# Mutating a nanobody against an Hsp70 family protein

The target is an Hsp70 family protein from Candidatus Methanomassiliicoccus intestinalis, possibly a single domain of it.

Target sequence: MKVYLGIDLGTTNSCISRITDMEDEPRVIETSASDKHTLPSVVSYEEDGIVVGDIAKQYLFDVKHKNKTIKLAKMYMGSEKRWKINENLSVTPVDVSAEVLKKLMEHYKNQYGNESYECIITCPANYMENKKILFWKQQKLLEFQLKVF

Starting nanobody, numbered sequentially along its chain: QVQLVESGGGLVQAGGSLRLSCAVSGRTDSVFNIGWFRQAPGKEREFVAGINIVFNATYVADSAKGRFTISRDNAKNSVYLQMDSLKPEDTALYYCAASTEILGSSYYLPRAYDYWGQGTQVTVSS

Computed backbone of the complex, before any changes:
């Protein structure tokens, strides 16, 4: 059985889908209690750990947490943008996007365990010299679209 | 399964340059992070430089910033560490490591990496 994962890193919401060569249609992996199909692309750098998704989105509107909480990182990909979290921590759009991707993979792993898979990741907001995205767009992304969408 | 083979180490005088190579084979399309680490005798293994394959983003430790550059060649499945302005304190066994998980902020931690090469020795003389 071959497993394929499709990951869409969106500006406001991200999602992950799974299909096998034994299935006719993809299945979206549950990542949000409120939407079930998408994960808010929001990350908060809290003292006791990094928070991603619905809870981090709520933190955008909480005075105690909002200065540590980042949204819309995809808009700044490829720029010199940094967010200063505290005296010792500053993060880039890539750092924030990597945490979102990590969280999507955690949701997958929690539901399906440790599978051998092939993965296509799309990040359409920034196409500067990211060779993995360009490669997937030309070859693997097309194959994934035929199998997933 | 991922295999890593380092090369390019050697003896060089202070102020000189070396280019280390890490050849990656096996399930290379499942590798998300590659890092260079080093270990001097009697010291703990420490992060030198790393790359996130998804975003082609690079990280360099403060001790090497401005002197070392990490890059990759996708056609050869290889990652390079260009080391310029070498100092005697750069003397160490240099390891290449790979993770098949997305590391996020954990990219500098040795235990976050699943696969390791055997290392290549770099010796910088005065």
């Amino acid at each position: 059985m071959k497993v394929y994962l499709g990951i869409d890193l969106g500006t406001t919401n991200s999602c992950i889908s799974r299909i096998t060569d034994m299935e006719d249609e993809p299945r979206v992996i549950e990542t949000s209690a409120s939407d079930k199909h998408t994960l808010p692309s929001v990350v908060s750098y809290e003292e006791d750990g990094i928070v991603v998704g619905d809870i981090a989105k709520q933190y955008l509107f909480d005075v105690k947490h909002k200065n540590k909480t980042i949204k819309l990182a995809k808009m700044y990909m490829g720029s010199e943008k940094r967010w200063k979290i505290n005296e010792n921590l500053s993060v880039t759009p890539v750092d924030v996007s990597a945490e979102v991707l990590k969280k999507l993979m955690e949701h997958y792993k929690n539901q399906y365990g440790n599978e051998s898979y092939e993965c296509i990741i799309t990040c359409p907001a920034n196409y500067m010299e990211n060779k993995k995205i360009l490669f997937w767009k030309q070859q693997k992304l097309l194959e994934f679209q035929l199998k997933v969408f | 399964q991922v295999q890593l083979v380092e090369s390019g180490g050697g003896l060089v005088q202070a102020g000189g340059s070396l280019r280390l190579s890490c050849a990656v084979s096996g399930r290379t399309d499942s590798v998300f992070n590659i890092g260079w680490f080093r270990q001097a005798p009697g010291k703990e293994r420490e992060f030198v430089a790393g790359i996130n394959i998804v975003f082609n983003a690079t990280y360099v430790a403060d001790s090497a910033k401005g002197r070392f550059t990490i890059s990759r060649d996708n056609a050869k499945n290889s990652v390079y560490l260009q080391m310029d302005s070498l100092k005697p304190e750069d003397t160490a066994l240099y390891y290449c490591a790979a993770s098949t998980e997305i590391l996020g902020s954990s990219y500098y931690l040795p235990r976050a990496y699943d696969y390791w090469g055997q290392g290549t020795q770099v010796t910088v003389s005065s």

All structures and binding outcomes below are computed predictions, and none comes from an experiment.

## The CDR3 contacts and the neighbouring loops

The first mutant, A57V + I102A, is a large predicted loss against the starting nanobody, which serves as the reference. In the reference, Ala57 of CDR2 rests on target Val94, and Ile102 of CDR3 lies against target Leu101 and Lys102, all on a helical stretch. The mutant cannot be placed reliably on the target. Crowding at position 57 or lost hydrophobic contact at 102 could each be responsible.

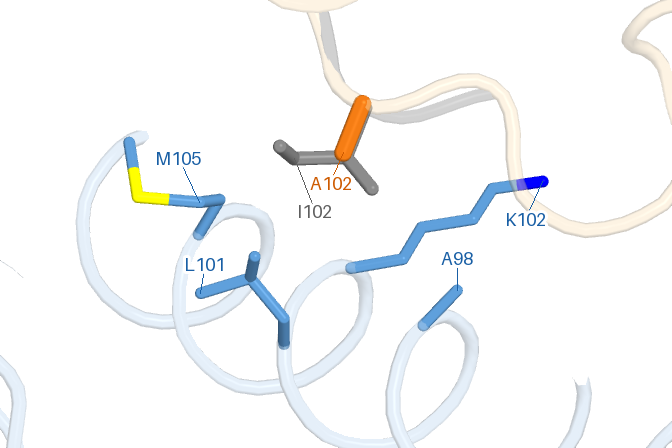
The I102A mutation is overlaid on the reference pose near target Leu101 and Lys102, with the old side chain gray, the new one orange and target residues blue. Throughout, dashed lines are the polar contacts of just the one model drawn; the discussion ignores those that don't recur across predictions.

G104P, in CDR3, is expected to hurt badly. The binder's Gly104 only grazes target Ala98 and Glu99, yet the proline mutant has no dependable binding mode. Glycine takes little room and allows unusual backbone angles, and the loop may need either property.

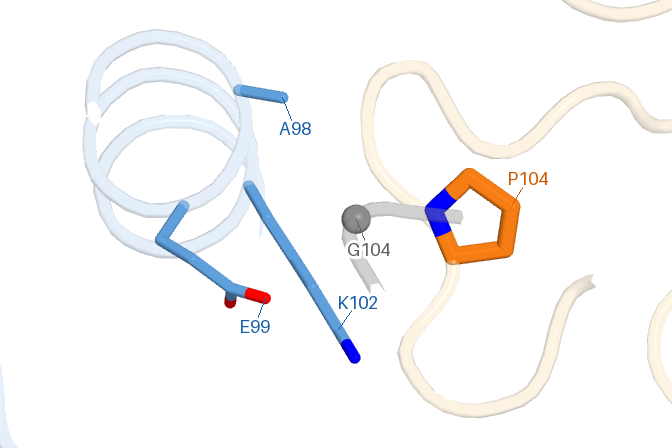
G104P is superimposed on the reference pose beside target Ala98, Glu99 and Lys102.

With R27N + S105K, the nanobody is far less likely to bind, by the model. Arg27 of CDR1 originally hydrogen-bonds to target Ser116, while Ser105 of CDR3 has a backbone hydrogen bond with target Glu99. A lysine near a glutamate might seem attractive, but the predicted complex is too uncertain to show what either new side chain does.

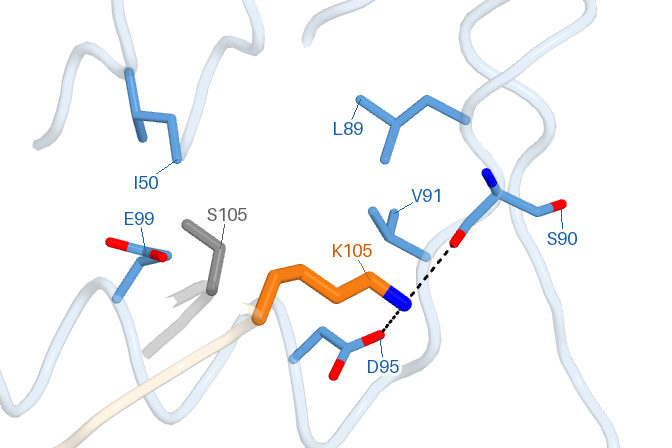
S105K is shown with target Ile50, Asp95 and Glu99.

G104D + S105F gives a large predicted loss, with no trustworthy placement on the target. In the reference geometry, the new aspartate would sit near target Glu99, inviting repulsion, and phenylalanine would add bulk where the binder's Ser105 bonds to that same glutamate. The two effects cannot be separated.

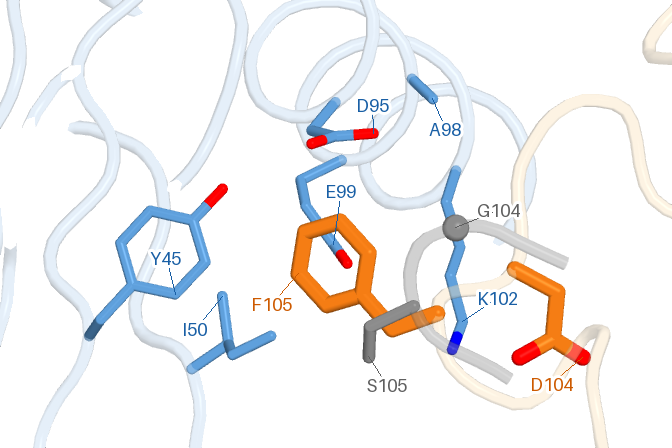
G104D + S105F is laid over the reference pose, with target Tyr45, Ala98 and Glu99 among the residues drawn.

F32Y + I102T is expected to hurt severely. Phe32 of CDR1 has only glancing contact with target Tyr117, Ile121 and Lys132, whereas the binder's Ile102 sits against the target helix. Both mutations add a hydroxyl, which is costly to bury without a partner, but no reliable structure is available to support that explanation. The starting nanobody remains the reference.

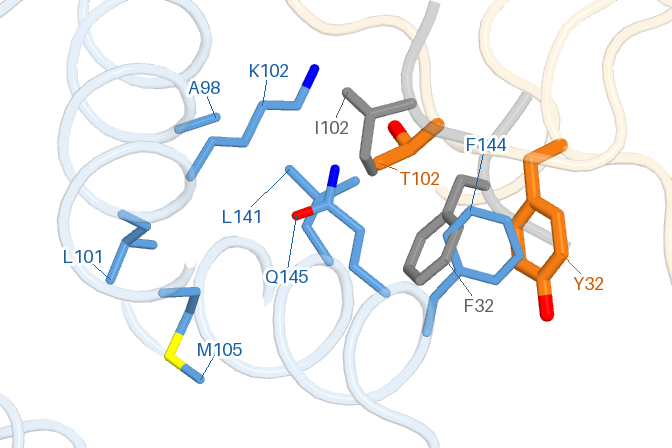
F32Y + I102T appears with target residues including Leu101, Lys102 and Met105.

## CDR2 and CDR3 along the target helix

The CDR2 mutant V54I + Y59R is a predicted gain and becomes the reference. The binder's Tyr59 hydrogen-bonds to target Asp95, whereas Arg59 forms a salt bridge with it and also contacts and hydrogen-bonds to target Thr92. A long, positive side chain plausibly suits this acidic spot. The binder's Ile54 keeps valine's contact with target Leu101 but not with Ile121. The nanobody also shifts, and its Arg27 loses the bond to target Ser116. This comparison alone cannot divide the credit between the mutations.

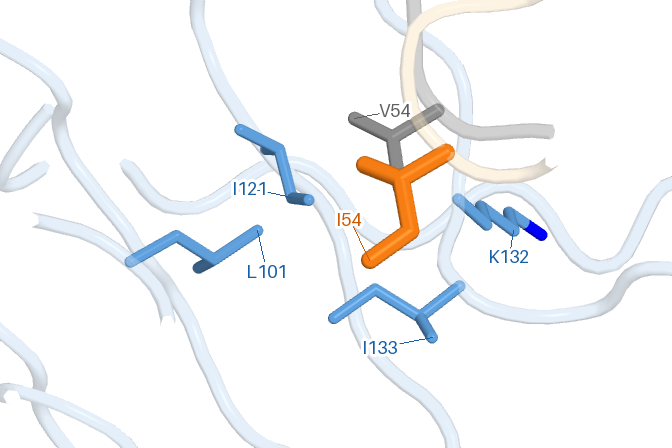
V54I is shown with target Leu101, Ile121, Lys132 and Ile133.

G104H makes binding much less likely, by the model. The binder's Gly104 skims target Asp95, Ala98 and Glu99, and with histidine there no convincing complex emerges. Proline, aspartate and histidine differ greatly, so their shared outcome suggests a need for glycine's size or flexibility, although aspartate was not tested alone.

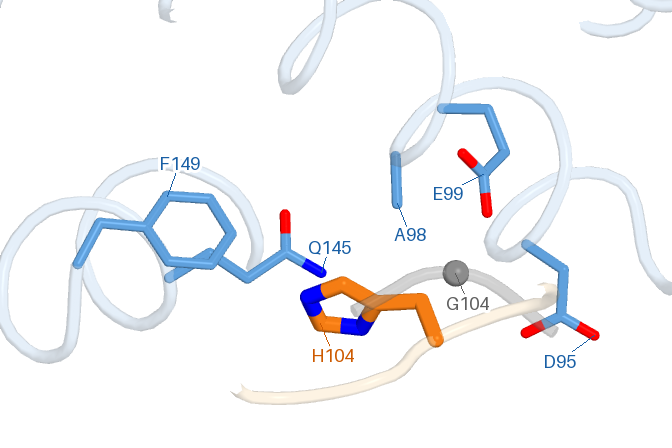
G104H is drawn with target residues including Asp95, Ala98 and Glu99.

I53F leaves predicted binding about the same and is not kept. Neither side chain at this CDR2 position makes a lasting contact with the target, which may explain the indifference even though the nanobody moves.

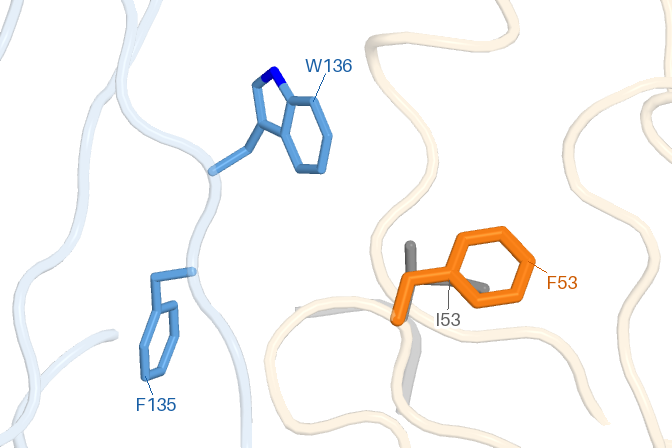
I53F is shown with target Phe135 and Trp136.

I102L is expected to hurt. In the current reference, the binder's Ile102 touches target Ala98, Leu101, Lys102 and Met105. Leucine loses Met105 as the nanobody shifts, and a new hydrogen bond from binder Ser105 to target Glu99 apparently does not compensate. Because leucine and isoleucine are isomers, shape probably matters here as well as hydrophobicity.

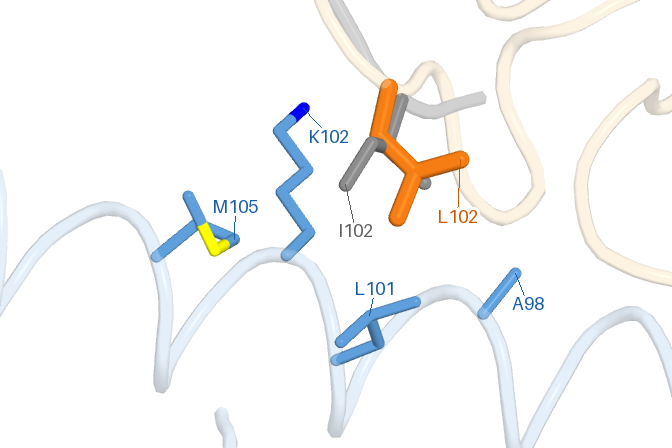
I102L appears beside target Ala98, Leu101, Lys102 and Met105.

## The hydrophobic patch beneath CDR2

F32Q + F55L is more likely to bind, by the model, and both mutations are carried forward. In CDR1, Phe32 gives up its contact with target Phe135, and Gln32 hydrogen-bonds to Tyr117 in a target loop. In CDR2, Phe55 reaches target Leu9, Met77, Val94, Ser97, Ala98, Leu101 and Tyr127, while Leu55 keeps only Ser97, Ala98 and Leu101.

The nanobody settles differently: its Asp29 bonds to target Ser116, its Ile54 meets target Cys119, and its Arg59 lies on target Val94 while losing the hydrogen bond to target Thr92. The smaller leucine may permit a better overall fit, but the glutamine could equally supply the gain.

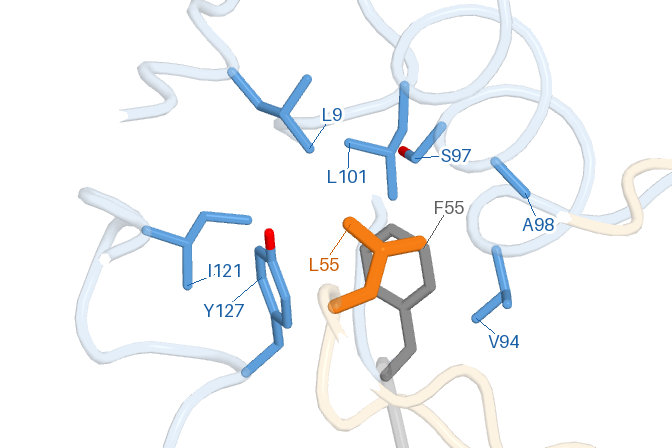
F55L is shown with target residues including Leu9, Ser97, Ala98 and Leu101.

N52E, in CDR2, is expected to help and joins the reference. The binder's Asn52 lightly brushes target Ala98 and Leu101, and Glu52 brushes only Ala98, so direct contacts do not explain the gain. Elsewhere, binder Ser105 acquires hydrogen bonds to target Tyr45 and Glu99, suggesting an indirect effect on CDR3.

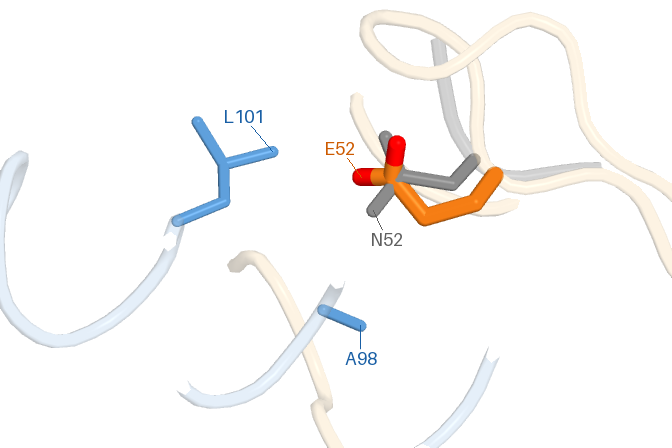
N52E is drawn with target Ala98 and Leu101.

## The polar contacts and the target strands

Y107R, in CDR3, produces a large predicted loss. The binder's Tyr107 hardly meets target Asp95, whereas Arg107 forms a salt bridge with it. In the shifted complex, however, binder Arg59 loses its own bridge to Asp95 and its contact with target Val94, and comes near the positive target Arg82. Binder Ser105 also loses its bond to target Tyr45. The new arginine appears to compete for a partner that is already well served.

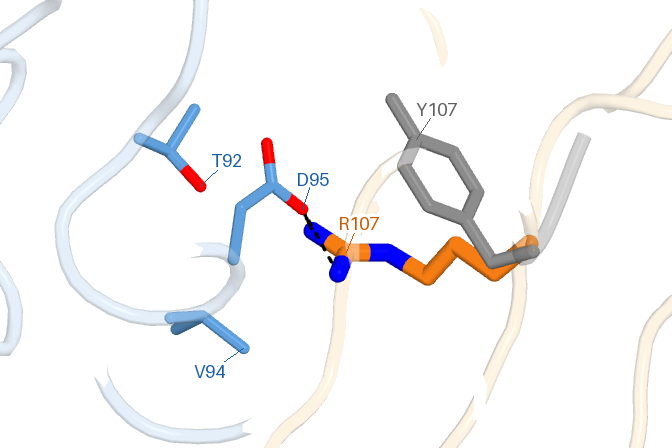
Y107R is shown with target Thr92, Val94 and Asp95.

By the model, T58L + S105E is far less likely to bind. Position 58 of CDR2 makes only marginal contact with target Val94 as either residue. The binder's Glu105 keeps the backbone bond with target Glu99 and touches target Ile50, but lacks serine's other hydrogen bonds to Tyr45 and Glu99. The nanobody moves, bringing its Asp29 near target Glu118 and its Lys65 near target Arg82. Lost bonds and like charges plausibly both contribute.

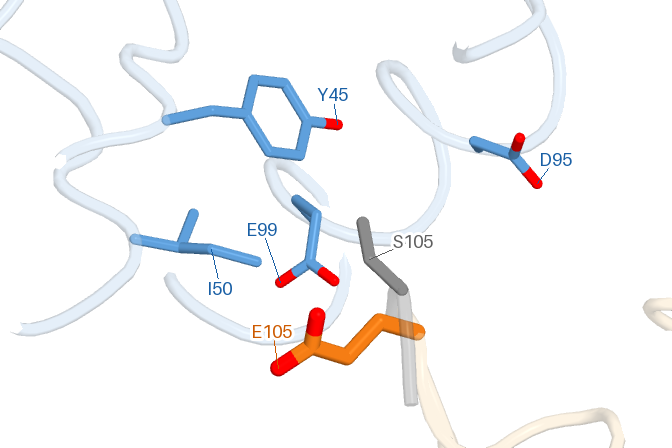
S105E appears with target Tyr45, Ile50, Asp95 and Glu99.

T58Y + I102W is a predicted loss. The binder's Tyr58 has no persistent contact, where threonine grazes target Val94. Its Trp102 retains isoleucine's contacts with target Leu101, Lys102 and Met105 and adds a hydrogen bond to target Tyr117. Yet the complex rearranges, separating binder Ser105 from target Tyr45 and placing binder Lys65 near target Arg82. Accommodating either larger ring may cost more than the new bond returns.

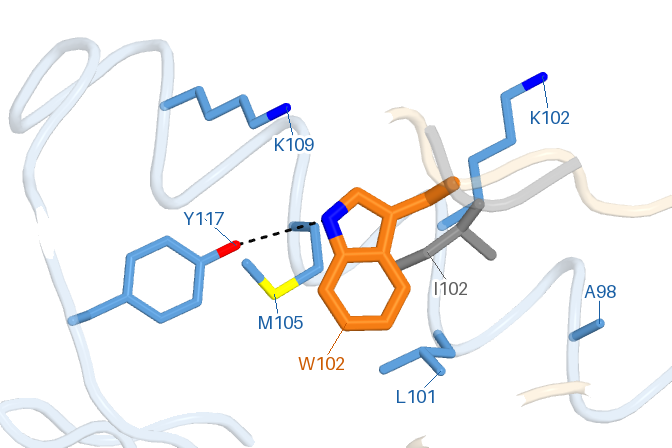
I102W is shown with target residues including Leu101, Met105 and Tyr117.

I54V, which restores the starting residue, is expected to hurt. The binder's Ile54 spans target Leu101 in the helix and Cys119 in a strand, while valine touches Leu101 and Ile120. Binder Ser105 loses its bond to target Tyr45, and binder Asp29 approaches target Glu118. This single mutation supports isoleucine in the present background, perhaps because its extra carbon seats CDR2 better.

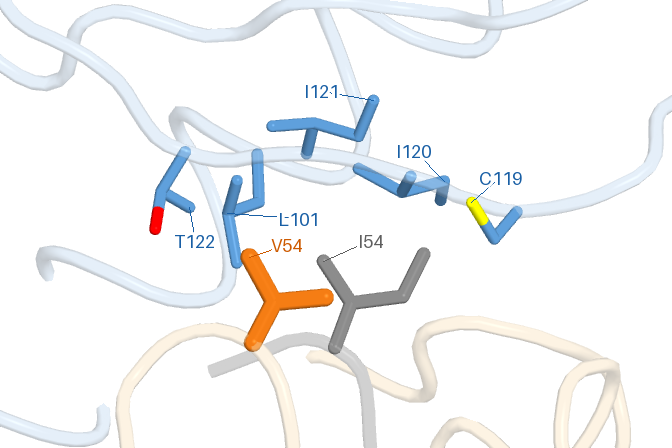
I54V is drawn with target residues including Leu101, Cys119 and Ile120.

## The interface as a whole

The best design carries F32Q + N52E + V54I + F55L + Y59R. It is a large predicted gain over the start, and its interface is modelled with confidence.

Final sequence: QVQLVESGGGLVQAGGSLRLSCAVSGRTDSVQNIGWFRQAPGKEREFVAGIEIILNATRVADSAKGRFTISRDNAKNSVYLQMDSLKPEDTALYYCAASTEILGSSYYLPRAYDYWGQGTQVTVSS

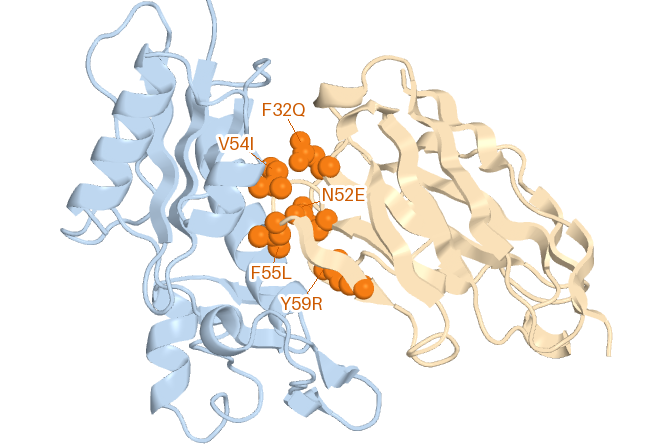
The final complex shows the target in pale blue and the nanobody in pale orange, with side chains that differ from the start as orange spheres.

The predictions favor medium-sized aliphatic side chains around target Leu101: Ile54, Leu55 and Ile102 of the binder, with its small Ala57 on target Val94. Single mutations support both isoleucines, whereas Leu55 is supported only together with Gln32.

Around this core, they favor complementary charges, pairing binder Arg59 with target Asp95, binder Glu101 with target Lys109, and framework Asp62 and Lys65 with target Arg82 and Glu80, respectively. In CDR3 they favor glycine at 104 and, on the evidence of double mutants, a serine at 105 that hydrogen-bonds to target Tyr45 and Glu99. Glutamate is preferred to asparagine at binder position 52, apparently for indirect reasons.

The changes to avoid, by the model, are replacing the binder's Gly104, altering the shape of its Ile102, putting a large or charged residue at 105, and adding a second arginine that competes for target Asp95.